# Swaps in a minibinder against RaiA

The target is the ribosome-associated translation inhibitor RaiA from Bacteroidota.

Target sequence: MRIIIETPDFKASPSLKTFIESKVAKLEKLHKGIISAEITLEIDVKKTKEVIRCTLILNIPGKDEYVKASSSIFEDAILKAVEAAQRRLRIRKTQTLLDRKKGVKVKSR

Starting binder: MSPEELRKLKKLSESKQGMSAAQVVLRIVRKEMSREERIEFLNWLLNVLERLIREEKDEMLRKEYIEYKREVEKELAKQ

Modelled complex:
Amino acid sequence: MRIIIETPDFKASPSLKTFIESKVAKLEKLHKGIISAEITLEIDVKKTKEVIRCTLILNIPGKDEYVKASSSIFEDAILKAVEAAQRRLRIRKTQTLLDRKKGVKVKSR
Amino acid sequence: MSPEELRKLKKLSESKQGMSAAQVVLRIVRKEMSREERIEFLNWLLNVLERLIREEKDEMLRKEYIEYKREVEKELAKQ
């Protein structure tokens, strides 16, 4: 799984990159077919919203997964996004199992 | 700067993400604070960073805090 980190408003430090990579790598344990994970961290104080917005896109054959989260702390925004992605992957796994049980099967090819 | 925005900025300033936090904090300080607010905030921030440098055991992160402090000192000198 390739990890892509986008920080349009600043240069990500080595410690931030290491943190992101360690947390995002956990997603591969839930889905082996993830081609890439794209993390974007955006900063905006003026709108009285959370300062940091984390967008995470998982490029997966068939359908990408997209989640976002916000916080006033980098670590929390990233963890919230990863947790949301984990929920998406668990739902996706359950749907795959249900499709197999419904007889949406083709004889093995 | 509003008290809520300042509180959020102070929390971001104490983040363990070192120089990534510094870049964002200093950009906001330059853009959103008056000269008086900047001086007060940056002096507070130096005290925070001195504590973080003293307490941090991870050499990579501690080096990032030292660099952060250096950038804060440079910004204060511009005032």
């Amino acid at each position: 799984m390739r990890i892509i980190i986008e920080t349009p408003d600043f240069k990500a430090s080595p410690s931030l990159k290491t943190f992101i990579e360690s947390k995002v790598a956990k997603l591969e344990k839930l889905h082996k077919g993830i081609i890439s994970a794209e993390i974007t961290l955006e900063i905006d104080v003026k709108k009285t919203k959370e300062v940091i917005r984390c967008t995470l896109i998982l490029n997966i054959p068939g359908k990408d997964e997209y989640v976002k989260a916000s916080s006033s702390i980098f670590e929390d925004a990233i963890l919230k996004a990863v947790e949301a992605a984990q929920r998406r992957l668990r739902i996706r796994k359950t749907q795959t199992l249900l499709d197999r049980k419904k007889g949406v099967k083709v004889k093995s090819r | 700067m509003s008290p809520e925005e300042l509180r959020k900025l102070k929390k971001l300033s104490e983040s363990k993400q070192g120089m990534s936090a510094a870049q964002v904090v200093l950009r906001i300080v330059r853009k959103e604070m008056s000269r008086e607010e900047r001086i007060e905030f940056l002096n507070w921030l130096l005290n925070v960073l001195e504590r973080l440098i003293r307490e941090e055991k991870d050499e990579m992160l501690r080096k990032e805090y030292i660099e952060y402090k250096r950038e804060v000192e440079k910004e204060l000198a511009k005032q």

All structures and effects on binding are computed by a model, not measured.

## Trial 1

E40A + Y68F makes the binder far more likely to bind, by the model, and becomes the current lead. Neither position holds a steady target contact before or after, so the benefit may be indirect. Elsewhere, binder Glu5 and Leu12 gain packing on target Thr48 and Ile73, while binder Lys8 loses two hydrogen bonds.

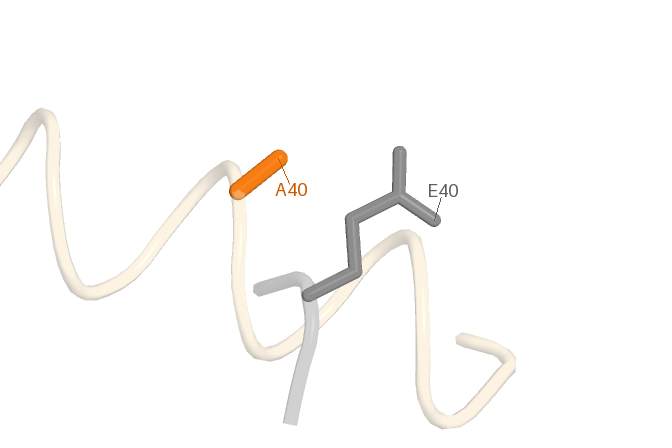
E40A, with the old side chain gray and the new one orange; target residues, blue in these close-ups, are too distant to appear. Only one of the repeated predictions is pictured each time, with dashes for its possible hydrogen bonds; the discussion ignores those that don't recur across predictions.

## Trial 2

With L12A + A21V, predicted binding is far less likely. Leu12, in the binder's first helix, packs on target Ile73 and Phe74, and binder Ala21 grazes Phe74. The variant has no reliable placement. Alanine may strip away hydrophobic cover, or valine may crowd the ring.

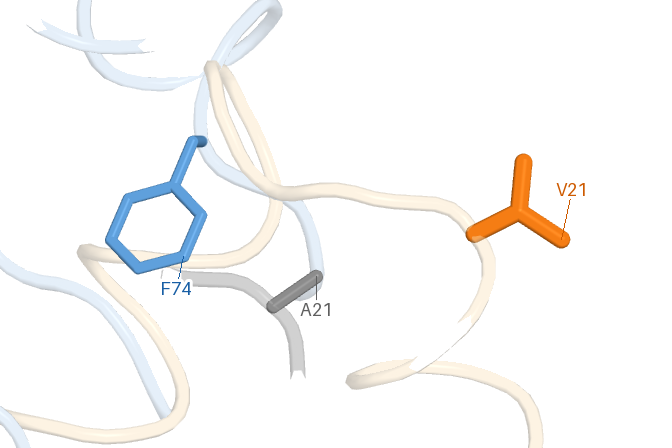
A21V overlaid on the earlier pose, beside target Phe74.

## Trial 3

The model rates E5K + Q17Y much more likely to bind, making it the current lead. In the binder's loop, Gln17 hydrogen-bonds to target Ser13, Ser15, Leu16 and Glu75. Tyr17 gives up those bonds and packs on target Ser15, Leu16, Phe19 and Glu75, where a ring plausibly suits the partly hydrophobic surface. Binder residue 5 moves from target Thr48 to Val45 as the pose shifts, so either swap could contribute.

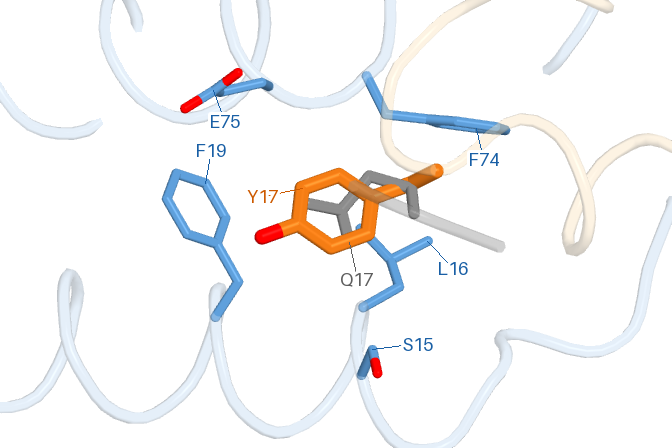
Q17Y with target Ser15, Leu16, Phe19, Phe74 and Glu75.

## Trial 4

M19N + Q23D + L26F is more likely to bind, by the model, and takes over as the current lead. None of these positions in the binder's second helix previously holds a steady contact, and afterward only Asn19 brushes target Ser13. Binder Tyr17 stops packing on target Glu75. The contacts do not explain the gain.

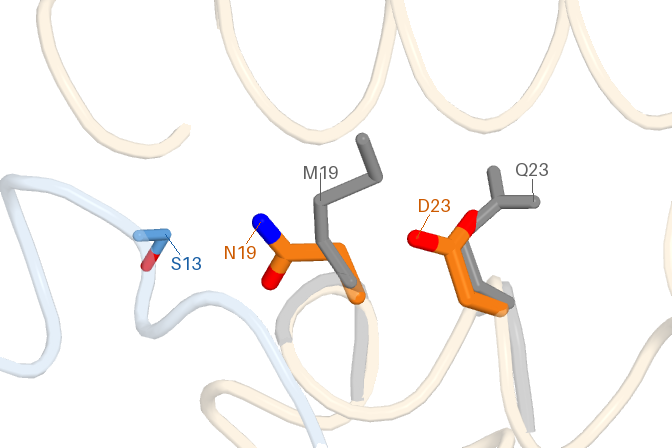
M19N and Q23D near target Ser13.

## Trial 5

Y17R + I28L sharply lowers the predicted chance of binding. The model cannot place this variant with confidence. Charged, flexible arginine may replace Tyr17 poorly against target Leu16 and Phe19, while leucine changes the shape that binder Ile28 presents to target Val45.

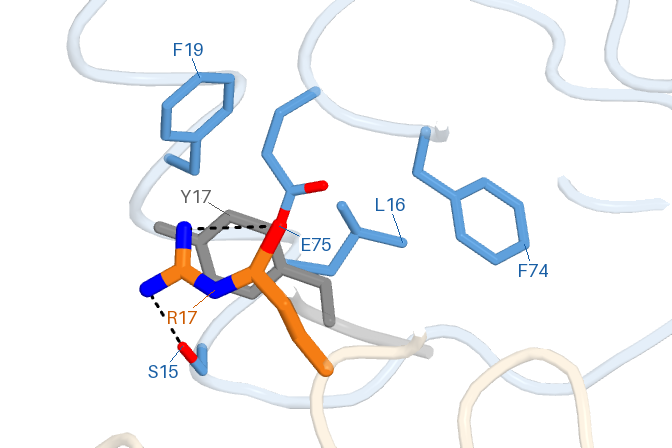
Y17R with target Ser15, Leu16, Phe19, Phe74 and Glu75.

## Trial 6

K8E + K16L + E64I comes out far less likely to bind in the model, with no dependable pose. In the current lead, Lys8 hydrogen-bonds to the backbone of target Lys47 and Thr48, Lys16 grazes target Glu75, and Glu64 hydrogen-bonds to target Ser13 and Ser15. Isoleucine's side chain cannot make those bonds, and glutamate cannot donate to backbone carbonyls as lysine can.

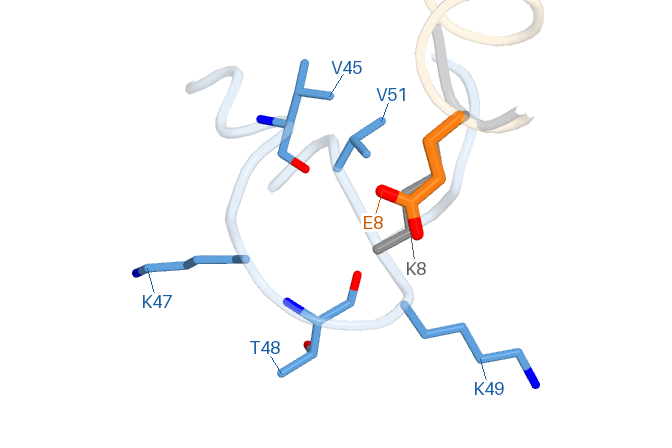
K8E overlaid on the earlier pose, with target Val45, Lys47, Thr48, Lys49 and Val51.

## Trial 7

For K5A + K11R + S20Y, the modelled likelihood of binding drops steeply. Binder Lys5 packs on target Val45, and binder Lys11 on target Ser72 and Ile73. The binder's small Ser20 sits against target Phe10 and Phe74 and hydrogen-bonds to Ser13. Tyrosine may be too large there, but the variant's pose is too uncertain to tell.

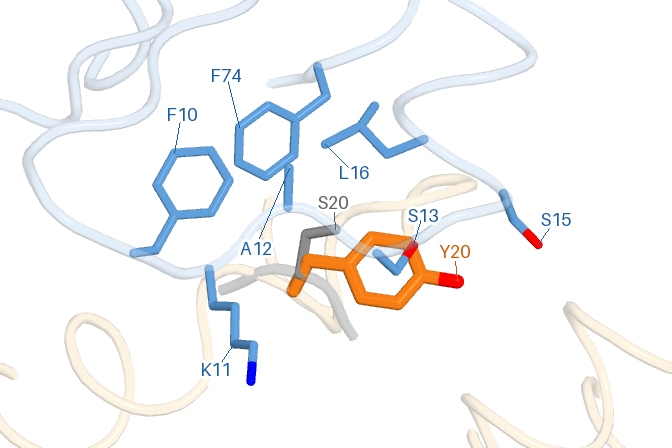
S20Y among target Phe10, Ser13, Leu16 and Phe74.

## Trial 8

K8M + S20Y + M60K is much less likely to bind, by the model. Binder Met8 packs on target Thr48 and Val51 without lysine's hydrogen bonds, and binder Lys60 only skims Pro14 and Ser15, where methionine packed. Tyr20 keeps target Phe10, Ser13 and Phe74 and adds Ser15 and Leu16. It can therefore be accommodated, but extra contacts do not ensure a better prediction.

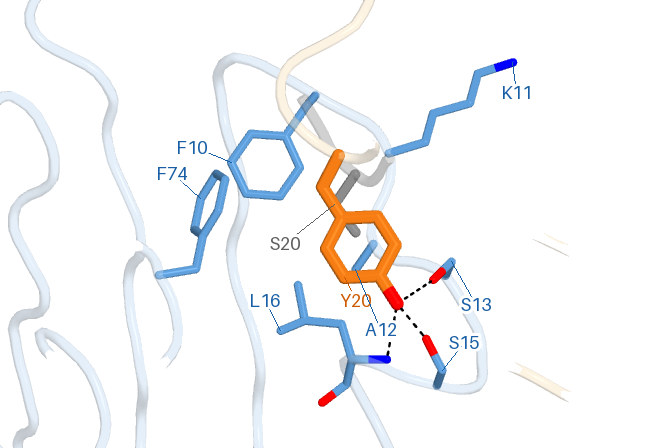
S20Y with target Phe10, Ser13, Ser15, Leu16 and Phe74.

## Trial 9

The model finds binding far less likely with K8R + E64F and settles on no clear pose. Arginine retains Lys8's charge and ability to donate hydrogen bonds. Phenylalanine, in the binder's fourth helix, cannot replace Glu64's side-chain bonds to target Ser13 and Ser15, making it the likelier cause.

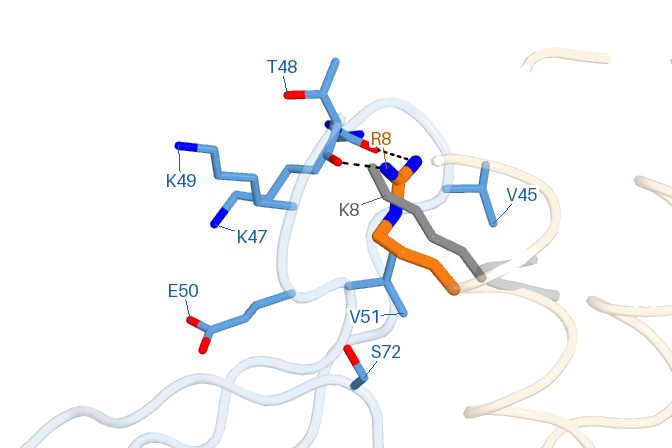
K8R beside target Lys47, Thr48, Lys49 and Val51.

## Trial 10

L12A + Y17F + E64A leaves predicted binding much less likely. No trustworthy pose emerges. Binder residue 17 keeps its ring, but the alanines remove the side chains that pack on target Ile52 and Phe74 and bond to target Ser13 and Ser15. This says little about tyrosine's hydroxyl alone.

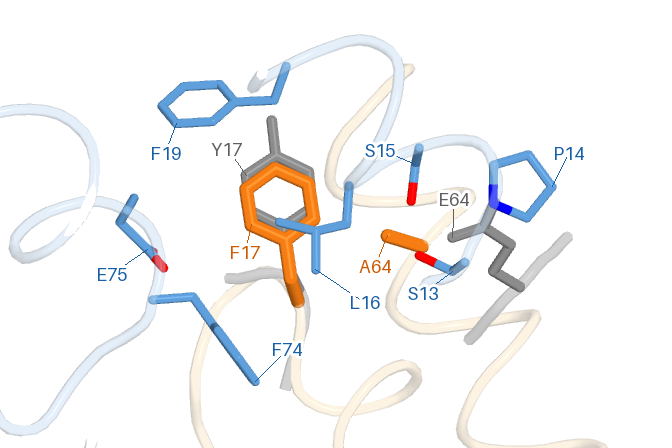
Y17F and E64A with target Ser13, Ser15, Leu16 and Phe19.

## Trial 11

By the model, Y17L + L61M is far less likely to bind. Binder Leu17 still packs on target Ser15, Leu16 and Phe19, and adds Glu75. Binder Met61 keeps packing on target Ser15 but loses the backbone hydrogen bond to it. These modest differences hardly explain the drop, though leucine may cover the patch less fully than a ring.

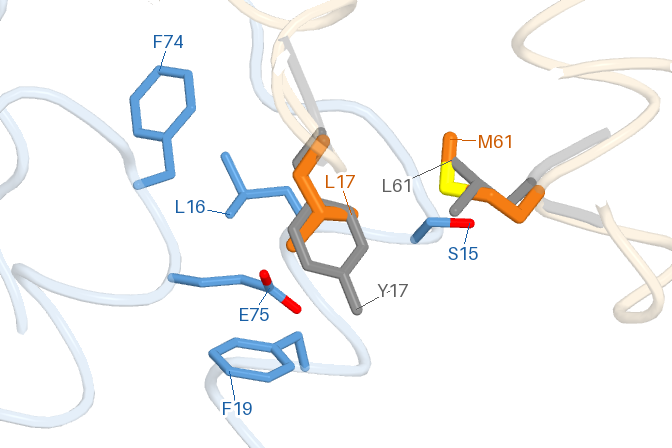
Y17L and L61M with target Ser15, Leu16, Phe19 and Glu75.

## Trial 12

K8Y + K16R leaves the predicted chance of binding about the same, and the current lead stays. Binder Tyr8 packs on target Thr48 and Val51 without lysine's backbone bonds, while binder Lys5 trades packing on target Val45 for a bond to its backbone. Arg16, like lysine, only grazes target Glu75. Lys8's hydrogen bonds thus appear replaceable.

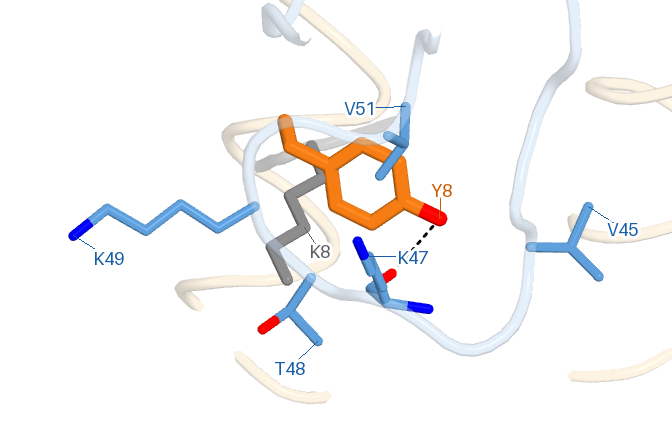
K8Y beside target Lys47, Thr48, Lys49 and Val51.

## Trial 13

S15G + M60K is about as likely to bind as the current lead, by the model, and is not kept. Glycine loosens the binder loop's contact with target Ile73. Binder Lys60 keeps packing on target Pro14 and exchanges Ser15 for a hydrogen bond to Thr18, which may compensate. Its tolerance here points toward the other swaps in trial 8.

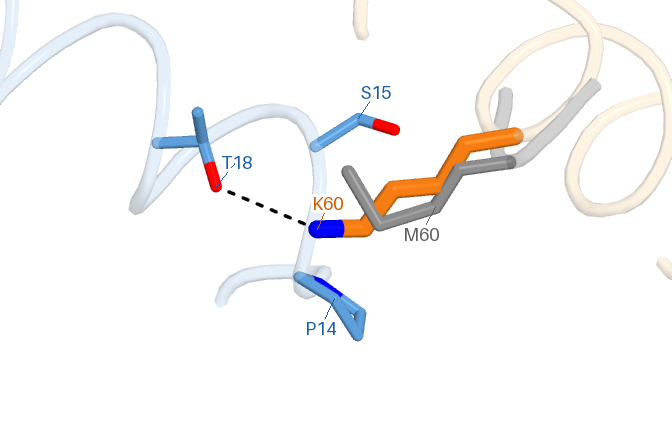
M60K with target Pro14, Ser15 and Thr18.

## Trial 14

Modelled binding becomes far less likely with Y17I + V24L + L61Y, and the placement is uncertain. The binder loses its ring against target Leu16 and Phe19, while larger side chains replace Val24 on target Ile43 and Leu61 on target Ser15. Lost coverage and crowding are both plausible.

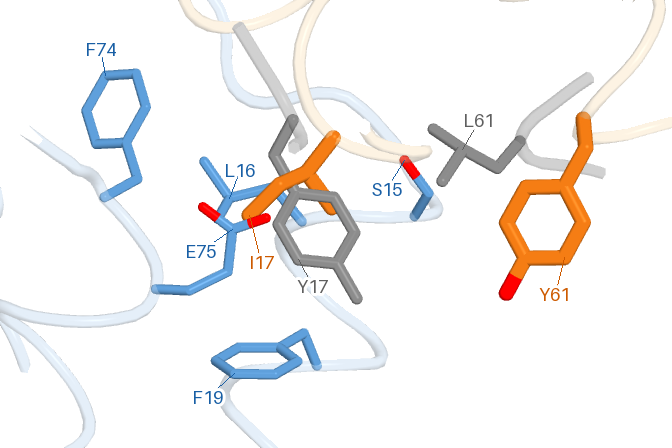
Y17I and L61Y with target Ser15, Leu16 and Phe19.

## Trial 15

K16R + E64Y greatly reduces the likelihood of binding in the model. Binder Tyr64 packs on target Pro14, abandoning glutamate's bonds to Ser13 and Ser15, and binder Leu61 loses its backbone bond to that Ser15. Arg16 still just skims target Glu75 and was tolerated in trial 12, so E64Y is the likelier cause.

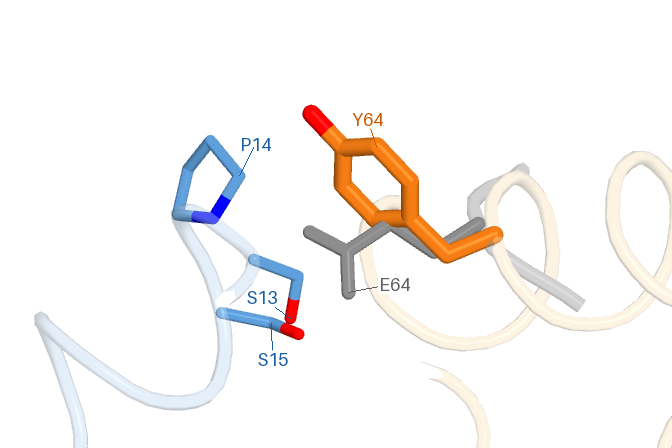
E64Y with target Ser13, Pro14 and Ser15.

## Trial 16

With L61A + E64Q, the binder is much less likely to bind, the model predicts. Ala61 loses steady contact with target Ser15. Gln64 keeps hydrogen bonds to target Ser13 and Ser15 but lacks glutamate's bond to the Ser15 backbone. The missing leucine, the missing charge or both may matter.

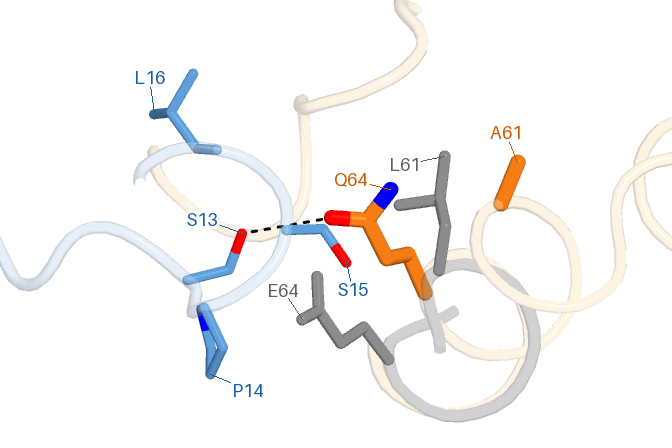
E64Q and L61A with target Ser13, Pro14, Ser15 and Leu16.

## Trial 17

L12W + I28M + M60F is predicted to be far less likely to bind and yields no convincing pose. The swaps alter the binder's packing on target Ile52 and Phe74, on Val45, and on Pro14 and Ser15, respectively. All remain hydrophobic, suggesting that size and shape also matter.

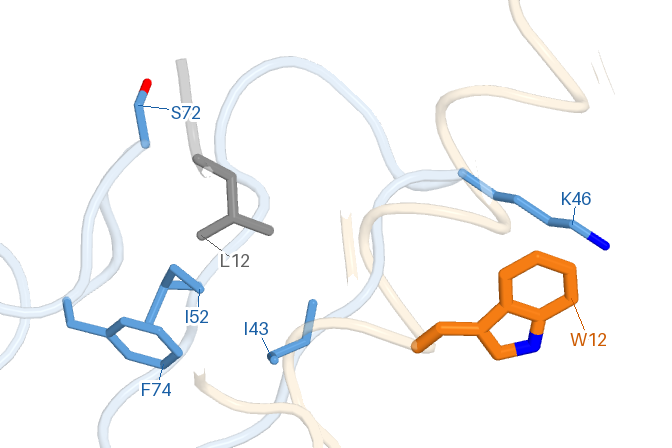
L12W overlaid on the earlier pose, with target Ile43, Lys46, Ile52, Ser72 and Phe74.

## Trial 18

K5E + Y17Q makes binding much less likely, by the model. It undoes trial 3, removing the side chains that pack on target Val45 and on Ser15, Leu16 and Phe19, and leaves no well-defined pose. This supports the pair without separating its members.

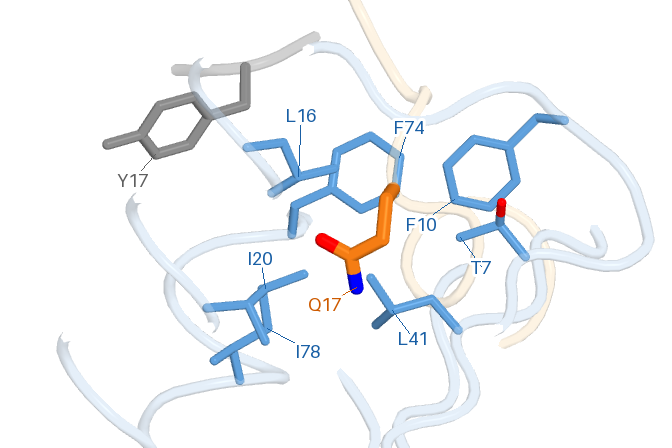
Y17Q overlaid on the earlier pose, with target Phe10, Leu16, Ile20 and Phe74.

## What the predictions favor

The best design comes from trial 4 and carries E5K + Q17Y + M19N + Q23D + L26F + E40A + Y68F. It has a confidently predicted interface and is far more likely to bind than the start, by the model.

Final binder: MSPEKLRKLKKLSESKYGNSAADVVFRIVRKEMSREERIAFLNWLLNVLERLIREEKDEMLRKEYIEFKREVEKELAKQ

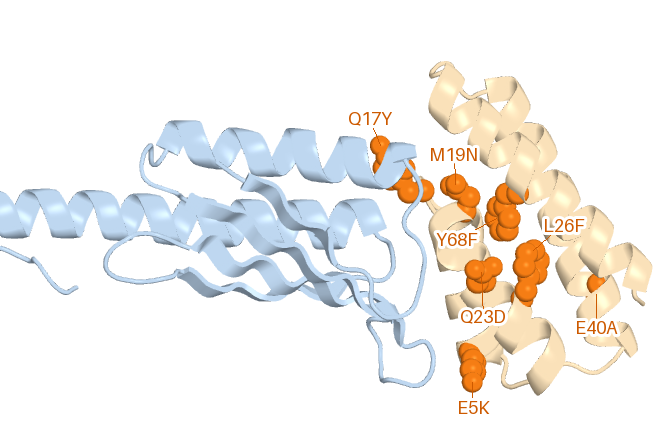
The final complex, with the target pale blue, the binder pale orange and side chains that differ from the start as orange spheres.

Because swaps come in groups, preferences at single positions are inferences. The predictions favor a ring, here Tyr17, over target Leu16 and Phe19, and an acidic hydrogen-bond acceptor, Glu64, at target Ser13 and Ser15, with Leu61 alongside. Around target Phe74, they favor the binder's medium-sized hydrophobic Leu12 and small Ser20 and Ala21. Binder Val24 covers target Ile43, while Ile28 and Lys5 cover Val45.

Binder positions 8, 15, 16 and 60 tolerate some change. The predictions argue against replacing Tyr17 or Glu64, resizing Leu12 or Leu61, and adding bulk beside target Phe74.